Scientist: The target is a stress-response A/B barrel domain-containing protein from Xylariales: MPLVRTGLLAIPDAEKQEKAINAFTTIKDKAVKNGAPYILSSKAAKCTVASDKPGCGVTWTVVYMLSFASKEDEQYCTKEDPVIKELREKAGVIEAAGYISVVADI

The starting antibody Fv, with heavy (HC) and light (LC) chains each numbered sequentially, is: VH: QVQLVQSGAEVKKPGSSVKVSCKASGGTFTFLGVSWVRQAPGQGLEWMGSIDLIEDTINYAQKFQGRVTITADESTSTAYMELSSLRSEDTAVYYCARSAFNKMSHWGQGTLVTVSS VL: DIQMTQSPSSVSASVGDRVTITCRASQGIRFRLNWYQQKPGKAPKLLIYAADELESGVPSRFSGSGSGTDFTLTISSLQPEDFATYYCQQYDDGVTFGQGTKVEIK

A model of the two together, with the target as the first chain:
């Protein structure tokens, strides 16, 4: 069962949205653990809020989804992988007014 | 849009303490971190410390270690910097800045602290 | 502490000139360098982050380059509003600002 990390980013600048989308879409091909790829799938897109009840008021603009074979791999991605650390420092969270992420077995 | 509003100017005596507040407002907001930077008259920028609310870490410049305390209240979107044992060379404008990974994207208006006998 | 040395300390230039400011770190800091502009009586304004990323709303005549120990801020065609003091800032280990470079009208 893949473990999926899904995130929403409130990036207001359209150009920075595209930068984040490109970074998250391509990260599967750049990130390695012990010399081997470990991200099973990486996708991102612009999004719009379809429903907001009871209403948090955040304008979410980018969604990303990363899939992993294990919780260990997801934790390595979020906490240790230097490629992911650089991504966070150059795209994504650094451009966002806010973020939320969730992890689930799917 | 993020706006940072700092507390007003203060005049202090040597040996006392000052606590400057920095309130974030405007639109939807997540408080990711705050850096504190000061500038003495006619001088450059000097980092004092940062609180990172993503990783729950606080880092202080070595020069200020032991004299500065940085705190944040996420519920009120307010950060604080307290500097103790004030000296005349602590006279400066004190800035707060919203920061993520020490990228200081939005700055407060500055708070003049004057330390005089 | 990582020392940041800017060159030149000041530059006298005319509108339309290409202005180059350099910043040298006392040790390698990878890409972890930001550039700020400050006008008298005002708070600093972020121009460039992570060595070469343009902040949203900053004119494209500003660019950053470099990695490791040597970094450059370039203003391709100086405008009247660009007369200011410029600071580099590292964030690899703590935070250190350069001493500033004043760009003045010739």
């Amino acid at each position: 069962m893949p473990l999926v990390r899904t995130g929403l980013l409130a990036i207001p600048d359209a150009e920075k949205q595209e930068k984040a989308i490109n970074a998250f879409t391509t990260i599967k091909d750049k990130a390695v653990k012990n010399g081997a790829p470990y991200i099973l799938s990486s996708k991102a897109a612009k999004c719009t809020v379809a429903s907001d009840k009871p209403g948090c008021g955040v304008t979410w603009t980018v969604v990303y989804m990363l899939s992993f074979a294990s919780k260990e791999d997801e934790q390595y991605c979020t906490k240790e992988d230097p490629v992911i650390k650089e991504l966070r420092e150059k795209a994504g969270v650094i451009e966002a007014a806010g973020y939320i992420s969730v992890v689930a077995d799917i | 849009q993020v706006q940072l509003v700092q507390s007003g100017a203060e005049v202090k005596k040597p040996g006392s303490s000052v606590k400057v507040s920095c309130k974030a407002s405007g639109g939807t907001f997540t408080f990711l971190g705050v850096s504190w930077v000061r500038q003495a008259p006619g001088q450059g920028l000097e980092w004092m410390g940062s609180i990172d609310l993503i990783e729950d870490t606080i880092n202080y410049a070595q020069k200020f270690q032991g004299r500065v305390t940085i705190t944040a209240d996420e519920s009120t979107s307010t950060a604080y910097m307290e500097l103790s044992s004030l000296r005349s060379e602590d006279t400066a404008v004190y800035y707060c800045a919203r920061s993520a990974f020490n990228k200081m994207s939005h700055w407060g208006q500055g708070t003049l602290v004057t330390v005089s006998s | 502490d990582i020392q940041m040395t800017q060159s030149p300390s000041s530059v006298s230039a005319s509108v339309g000139d290409r202005v180059t400011i350099t910043c040298r770190a006392s040790q390698g800091i990878r890409f972890r360098l930001n550039w700020y502009q400050q006008k008298p009586g005002k708070a600093p304004k972020l121009l460039i982050y992570a060595a070469d990323e343009l902040e949203s709303g900053v004119p494209s005549r500003f660019s950053g380059s470099g990695s490791g120990t040597d970094f450059t801020l370039t203003i391709s065609s100086l405008q009247p509003e660009d007369f200011a003091t410029y600071y580099c800032q590292q964030y690899d280990d703590g935070v250190t600002f350069g001493q500033g470079t004043k760009v003045e009208i010739k």

Colleague: Every structure and outcome here comes from computational prediction, with nothing measured in an assay.

Scientist: Is LC Y49M a stronger binder, a weaker binder, or no change?

Colleague: A far weaker binder, as predicted. LC Tyr49, a framework residue, hydrogen-bonds to target Lys16 and Glu95 and rests against Ile94 and Glu95. Methionine lacks both ring and hydroxyl, which may explain why no reliable bound structure emerges. The starting design remains our reference.

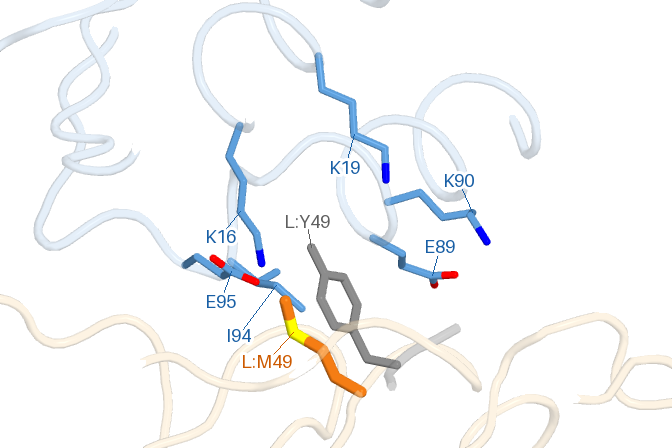
LC Y49M, old side chain gray and new orange, with target residues including Lys16, Ile94 and Glu95 in blue. The close-ups each come from a single predicted structure, whose polar contacts are dashed; only those that persist from model to model count as bonds in the text.

Scientist: Would the LC E55K mutant be preferred over the reference?

Colleague: Yes, it is predicted to bind better and becomes the reference. In CDR-L2, LC Glu55 sits near the like-charged target Glu95. Lysine only grazes target Lys16 and Glu95, so relief of repulsion is the likely benefit. The LC Ser56 backbone gains a hydrogen bond to target Glu95, although Ser56 loses its bond to target Asp13, and HC Lys103 its salt bridge to Glu95.

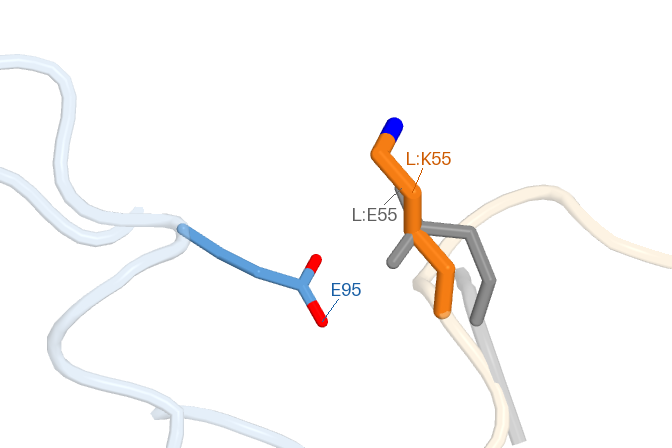
LC E55K beside target Glu95.

Scientist: In which direction does LC Y49W push binding?

Colleague: Sharply downward, in the prediction. Tryptophan is aromatic but bulkier, and lacks the hydroxyl that tyrosine offers target Lys16 and Glu95. The complex is too uncertain to show which difference matters.

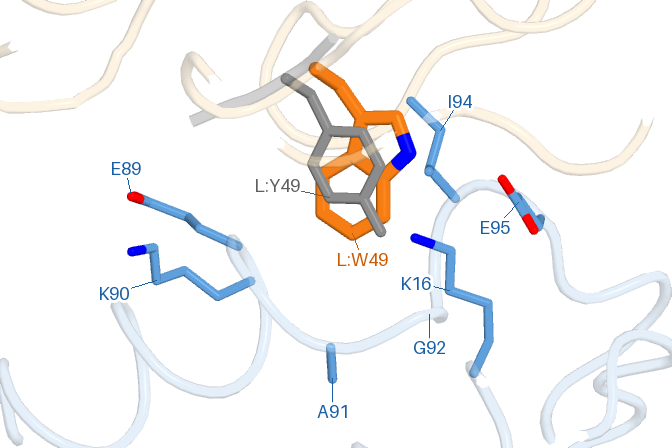
LC Y49W with target Lys16, Ile94 and Glu95.

Scientist: Would HC F31L with LC F31Y make binding worse or better?

Colleague: Better, as modelled, and both substitutions join the reference. In CDR-L1, tyrosine keeps phenylalanine's packing against target Glu86, Glu89 and Lys90 and adds a hydrogen bond to Glu89. HC Ser105 also gains contact with target Ile94. Neither residue at HC position 31 steadily touches the target here, so the new hydroxyl is a plausible cause, though it is not isolated.

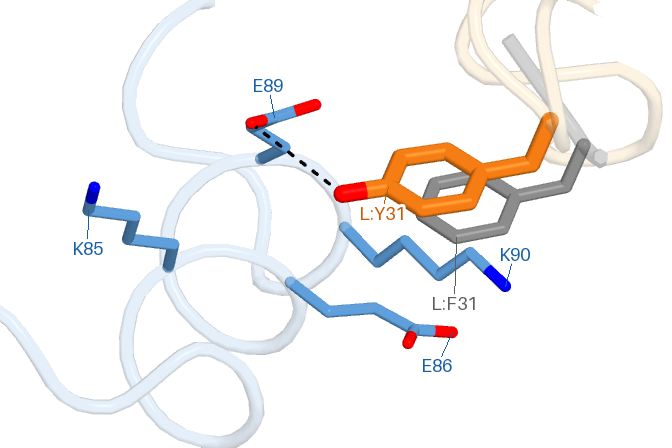
LC F31Y with target Glu86, Glu89 and Lys90.

Scientist: How would you sort HC L32F: stronger, weaker or unchanged?

Colleague: Predicted binding is unchanged, so leucine stays. Either side chain at this CDR-H1 position lies against target Tyr99. The ring finds no additional partner, and HC Ser105 loses contact with target Ile94.

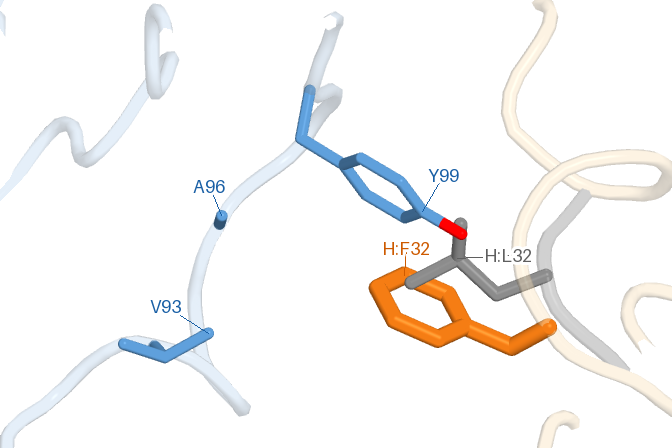
HC L32F with target Val93, Ala96 and Tyr99.

Scientist: Would LC Y31F with LC K55E be preferred?

Colleague: No, the reference is predicted to bind far better. These reversions remove the hydrogen bond to target Glu89 and return a negative charge beside Glu95. HC Arg98, Lys103 and Ser105 also lose contacts with target Ala96, Glu89 and Ile94, respectively. Both substitutions may contribute.

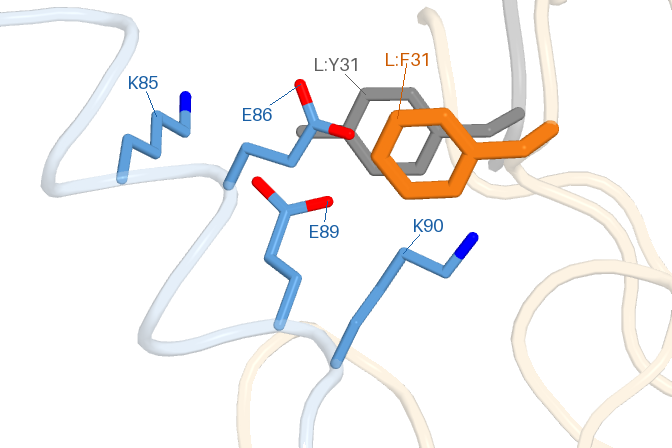
LC Y31F with target Glu86, Glu89 and Lys90.

Scientist: Which way does HC K103H push binding?

Colleague: Upward, by prediction, making this the reference. In CDR-H3, histidine meets target Glu89 and Ile94 just as lysine does. HC Phe101 gains packing against that isoleucine while HC Ser105 loses it, so the contacts offer no clear explanation.

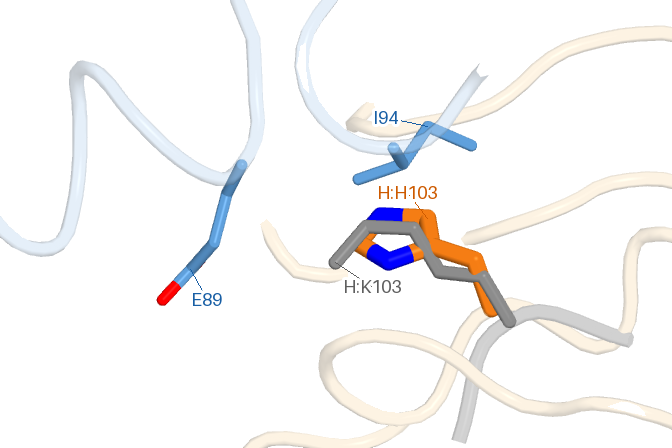
HC K103H with target Glu89 and Ile94.

Scientist: Hypothetically, would HC F29G with HC R98W bind worse or better?

Colleague: Worse, as computed. In CDR-H3, HC Arg98 hydrogen-bonds to the backbone of target Ala96, whereas tryptophan merely brushes Ala97. Glycine gives up HC Phe29's light touch on that same Ala97 and could loosen CDR-H1. Packing of HC Leu32 on target Tyr99 and HC His103 on target Glu89 also disappears.

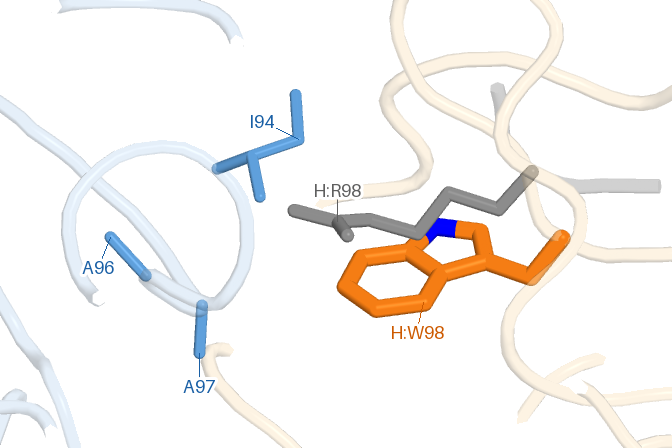
HC R98W with target Ile94, Ala96 and Ala97.

Scientist: Is LC Y49H with LC E53L stronger, weaker or unchanged?

Colleague: Weaker, the prediction says. Histidine keeps contact with target Ile94 and bonds to the Glu89 backbone, but loses tyrosine's hydrogen bonds to Lys16 and Glu95. Leucine, in CDR-L2, still meets target Lys90 but cannot replace glutamate's salt bridges to Lys16 and Lys19. Either loss could matter.

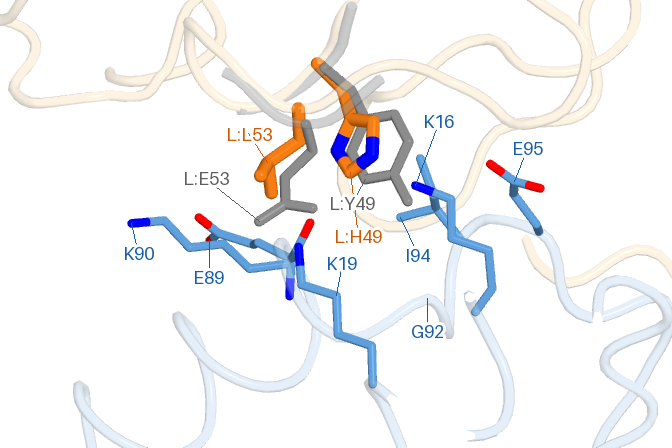
LC Y49H and LC E53L with target Lys16, Lys19, Glu89, Lys90, Ile94 and Glu95.

Scientist: Would LC Y49E be preferred for engaging the target?

Colleague: No, the reference is expected to bind far better, and the mutant cannot be placed reliably. Glutamate removes the ring lying against target Lys90, Ile94 and Glu95, and its charge may repel Glu95.

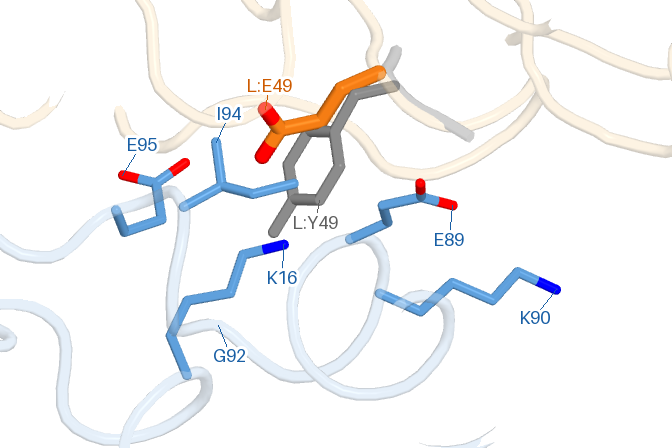
LC Y49E with target Lys16, Lys90, Ile94 and Glu95.

Scientist: Where do HC T30W and LC Y31L together push binding?

Colleague: Downward, as modelled. In CDR-H1, threonine only skims target Ala97, while tryptophan reaches Val58, Trp60 and Gly98. LC Asp52 and Glu53 also gain salt bridges to target Lys90. However, leucine keeps only target Glu86 among tyrosine's partners, and LC Tyr91 loses its hydrogen bond to target Glu89. The losses along this helix seem to outweigh the gains.

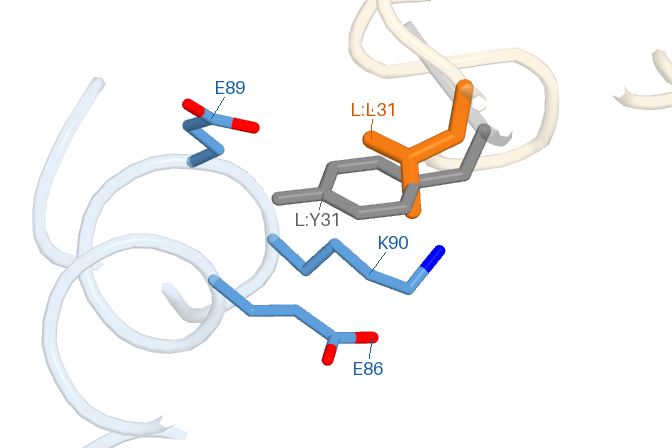
LC Y31L with target Glu86, Glu89 and Lys90.

Scientist: Would HC I54V make binding worse or better?

Colleague: Neither, by prediction, so isoleucine stays. In CDR-H2, the shorter valine scarcely reaches target Tyr99, where isoleucine packs, and HC His103 loses contact with target Glu89. Both losses appear tolerable.

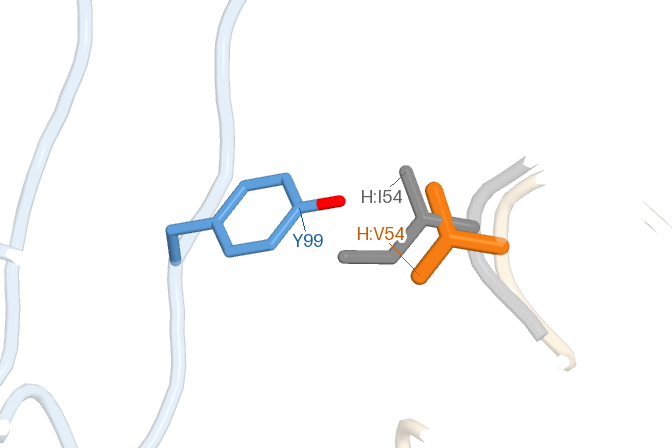
HC I54V beside target Tyr99.

Scientist: Sort HC T30R with HC R98G: stronger, weaker or no change?

Colleague: Weaker, as computed. Neither new residue holds a steady target contact. HC Thr30's faint touch on target Ala97 goes, as do HC Arg98's bond to the target Ala96 backbone and HC His103's contact with target Glu89. Both mutants lacking Arg98 fare worse, suggesting it matters, though each carries another substitution.

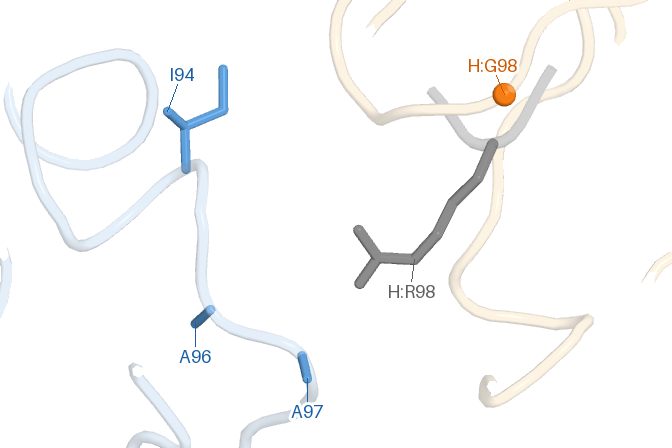
HC R98G with target Ile94, Ala96 and Ala97.

Scientist: Would HC F29Y with LC Y31A be preferred?

Colleague: No, predicted binding favors the reference. HC Tyr29 settles against target Val58, where phenylalanine only grazes Ala97. But alanine is too short to keep LC Tyr31's contacts with target Glu86, Glu89 and Lys90, and LC Tyr91 again loses its bond to Glu89. Losing that hold on the helix is the likelier cause.

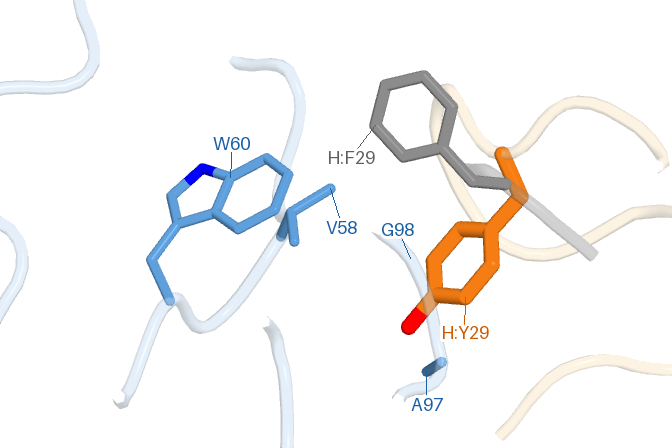
HC F29Y with target Val58, Trp60, Ala97 and Gly98.

Scientist: In which direction do HC L32F and HC H103I push binding?

Colleague: Upward, in the prediction, and both enter the reference. Phenylalanine now covers target Ala96 and Gly98 as well as Tyr99. Isoleucine drops histidine's contact with target Glu89 but keeps Ile94, a good hydrophobic match. HC Arg98 gains a bond to the target Ile94 backbone, and LC Tyr91 gains packing against target Glu89. Since HC L32F alone is neutral in an earlier reference, the gain may come from isoleucine or from the pairing.

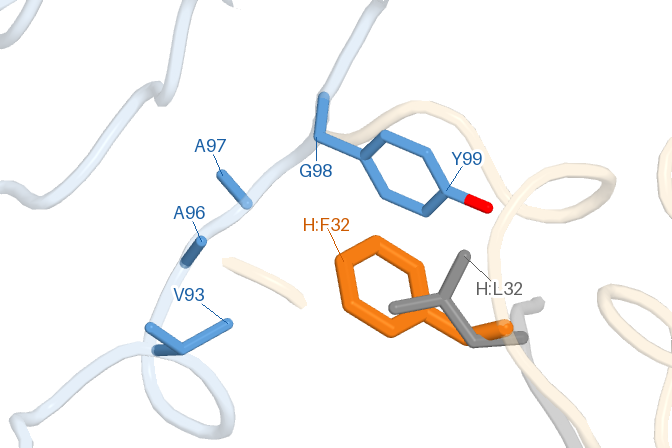
HC L32F with target Ala96, Gly98 and Tyr99.

Scientist: Would HC T30V make this binder worse or better?

Colleague: Neither, as modelled, so threonine stays. Neither side chain makes lasting target contact in this background, which probably makes the hydroxyl dispensable.

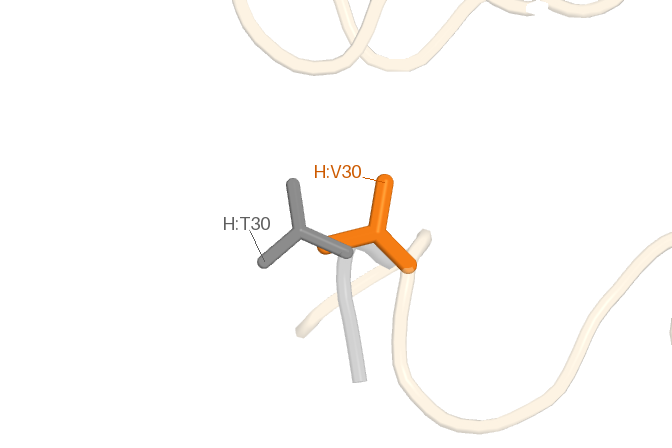
HC T30V, with no target residue close enough to draw.

Scientist: Is HC V34A with HC I54L stronger, weaker or unchanged?

Colleague: Unchanged in predicted binding, and neither is kept. HC position 34, in CDR-H1, has no steady target contact either way, and leucine preserves isoleucine's hydrophobic packing against target Tyr99.

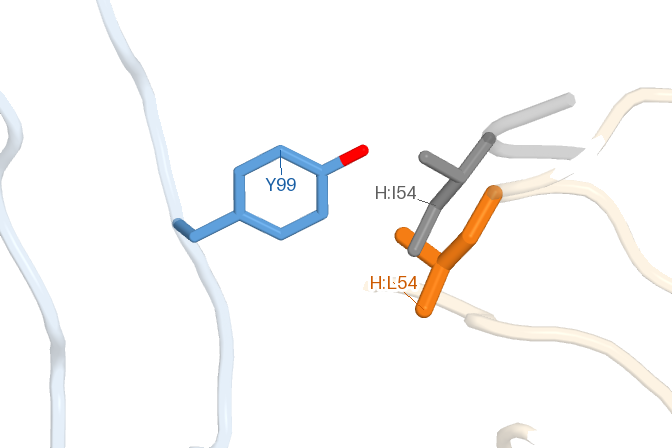
HC I54L beside target Tyr99.

Scientist: Would LC E53M be preferred over the reference?

Colleague: No, the reference is expected to bind better. Methionine still lies against target Lys19 and Lys90 but forfeits the salt bridges to Lys16 and Lys19. With packing preserved, this single substitution points to the value of the negative charge.

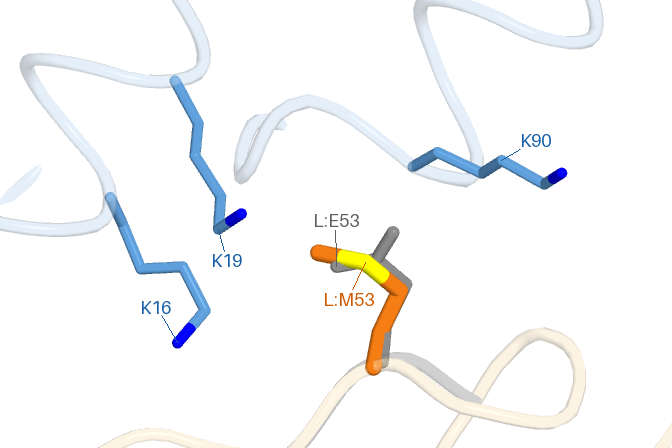
LC E53M with target Lys16, Lys19 and Lys90.

Scientist: Which design is best overall?

Colleague: The one carrying HC F31L, L32F and K103I with LC F31Y and E55K. It has a confidently modelled interface and is predicted to bind far better than the start: VH: QVQLVQSGAEVKKPGSSVKVSCKASGGTFTLFGVSWVRQAPGQGLEWMGSIDLIEDTINYAQKFQGRVTITADESTSTAYMELSSLRSEDTAVYYCARSAFNIMSHWGQGTLVTVSS VL: DIQMTQSPSSVSASVGDRVTITCRASQGIRYRLNWYQQKPGKAPKLLIYAADELKSGVPSRFSGSGSGTDFTLTISSLQPEDFATYYCQQYDDGVTFGQGTKVEIK

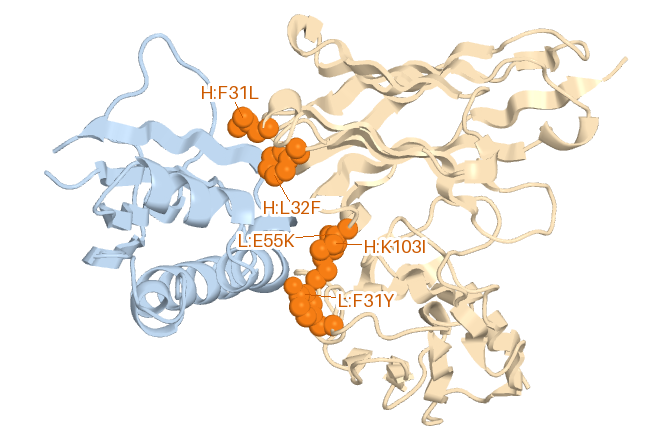
The final complex, target pale blue and binder pale orange, with side chains that differ from the start as orange spheres.

Scientist: What does this target want from a binder?

Colleague: The predictions favor tyrosine at LC 31, against target Glu86, Glu89 and Lys90, and at LC 49, against target Ile94 and Glu95. LC Arg32 and Tyr91 give Glu89 further polar partners. Charge preferences are local: glutamate suits LC 53, facing target Lys16 and Lys19, while lysine beats glutamate at LC 55, near target Glu95.

On the heavy chain, they favor hydrophobic Phe101 and Ile103 around target Ile94, and HC Leu31, Phe32 and Ile54 around target Tyr99, with HC Arg98 bonding to the target backbone. HC 54 tolerates similar aliphatic residues.

They argue against replacing LC Tyr49, neutralizing LC Glu53 or putting an acid beside target Glu95. Less certainly, since those substitutions come in pairs, they also discourage shrinking LC Tyr31 or removing HC Arg98.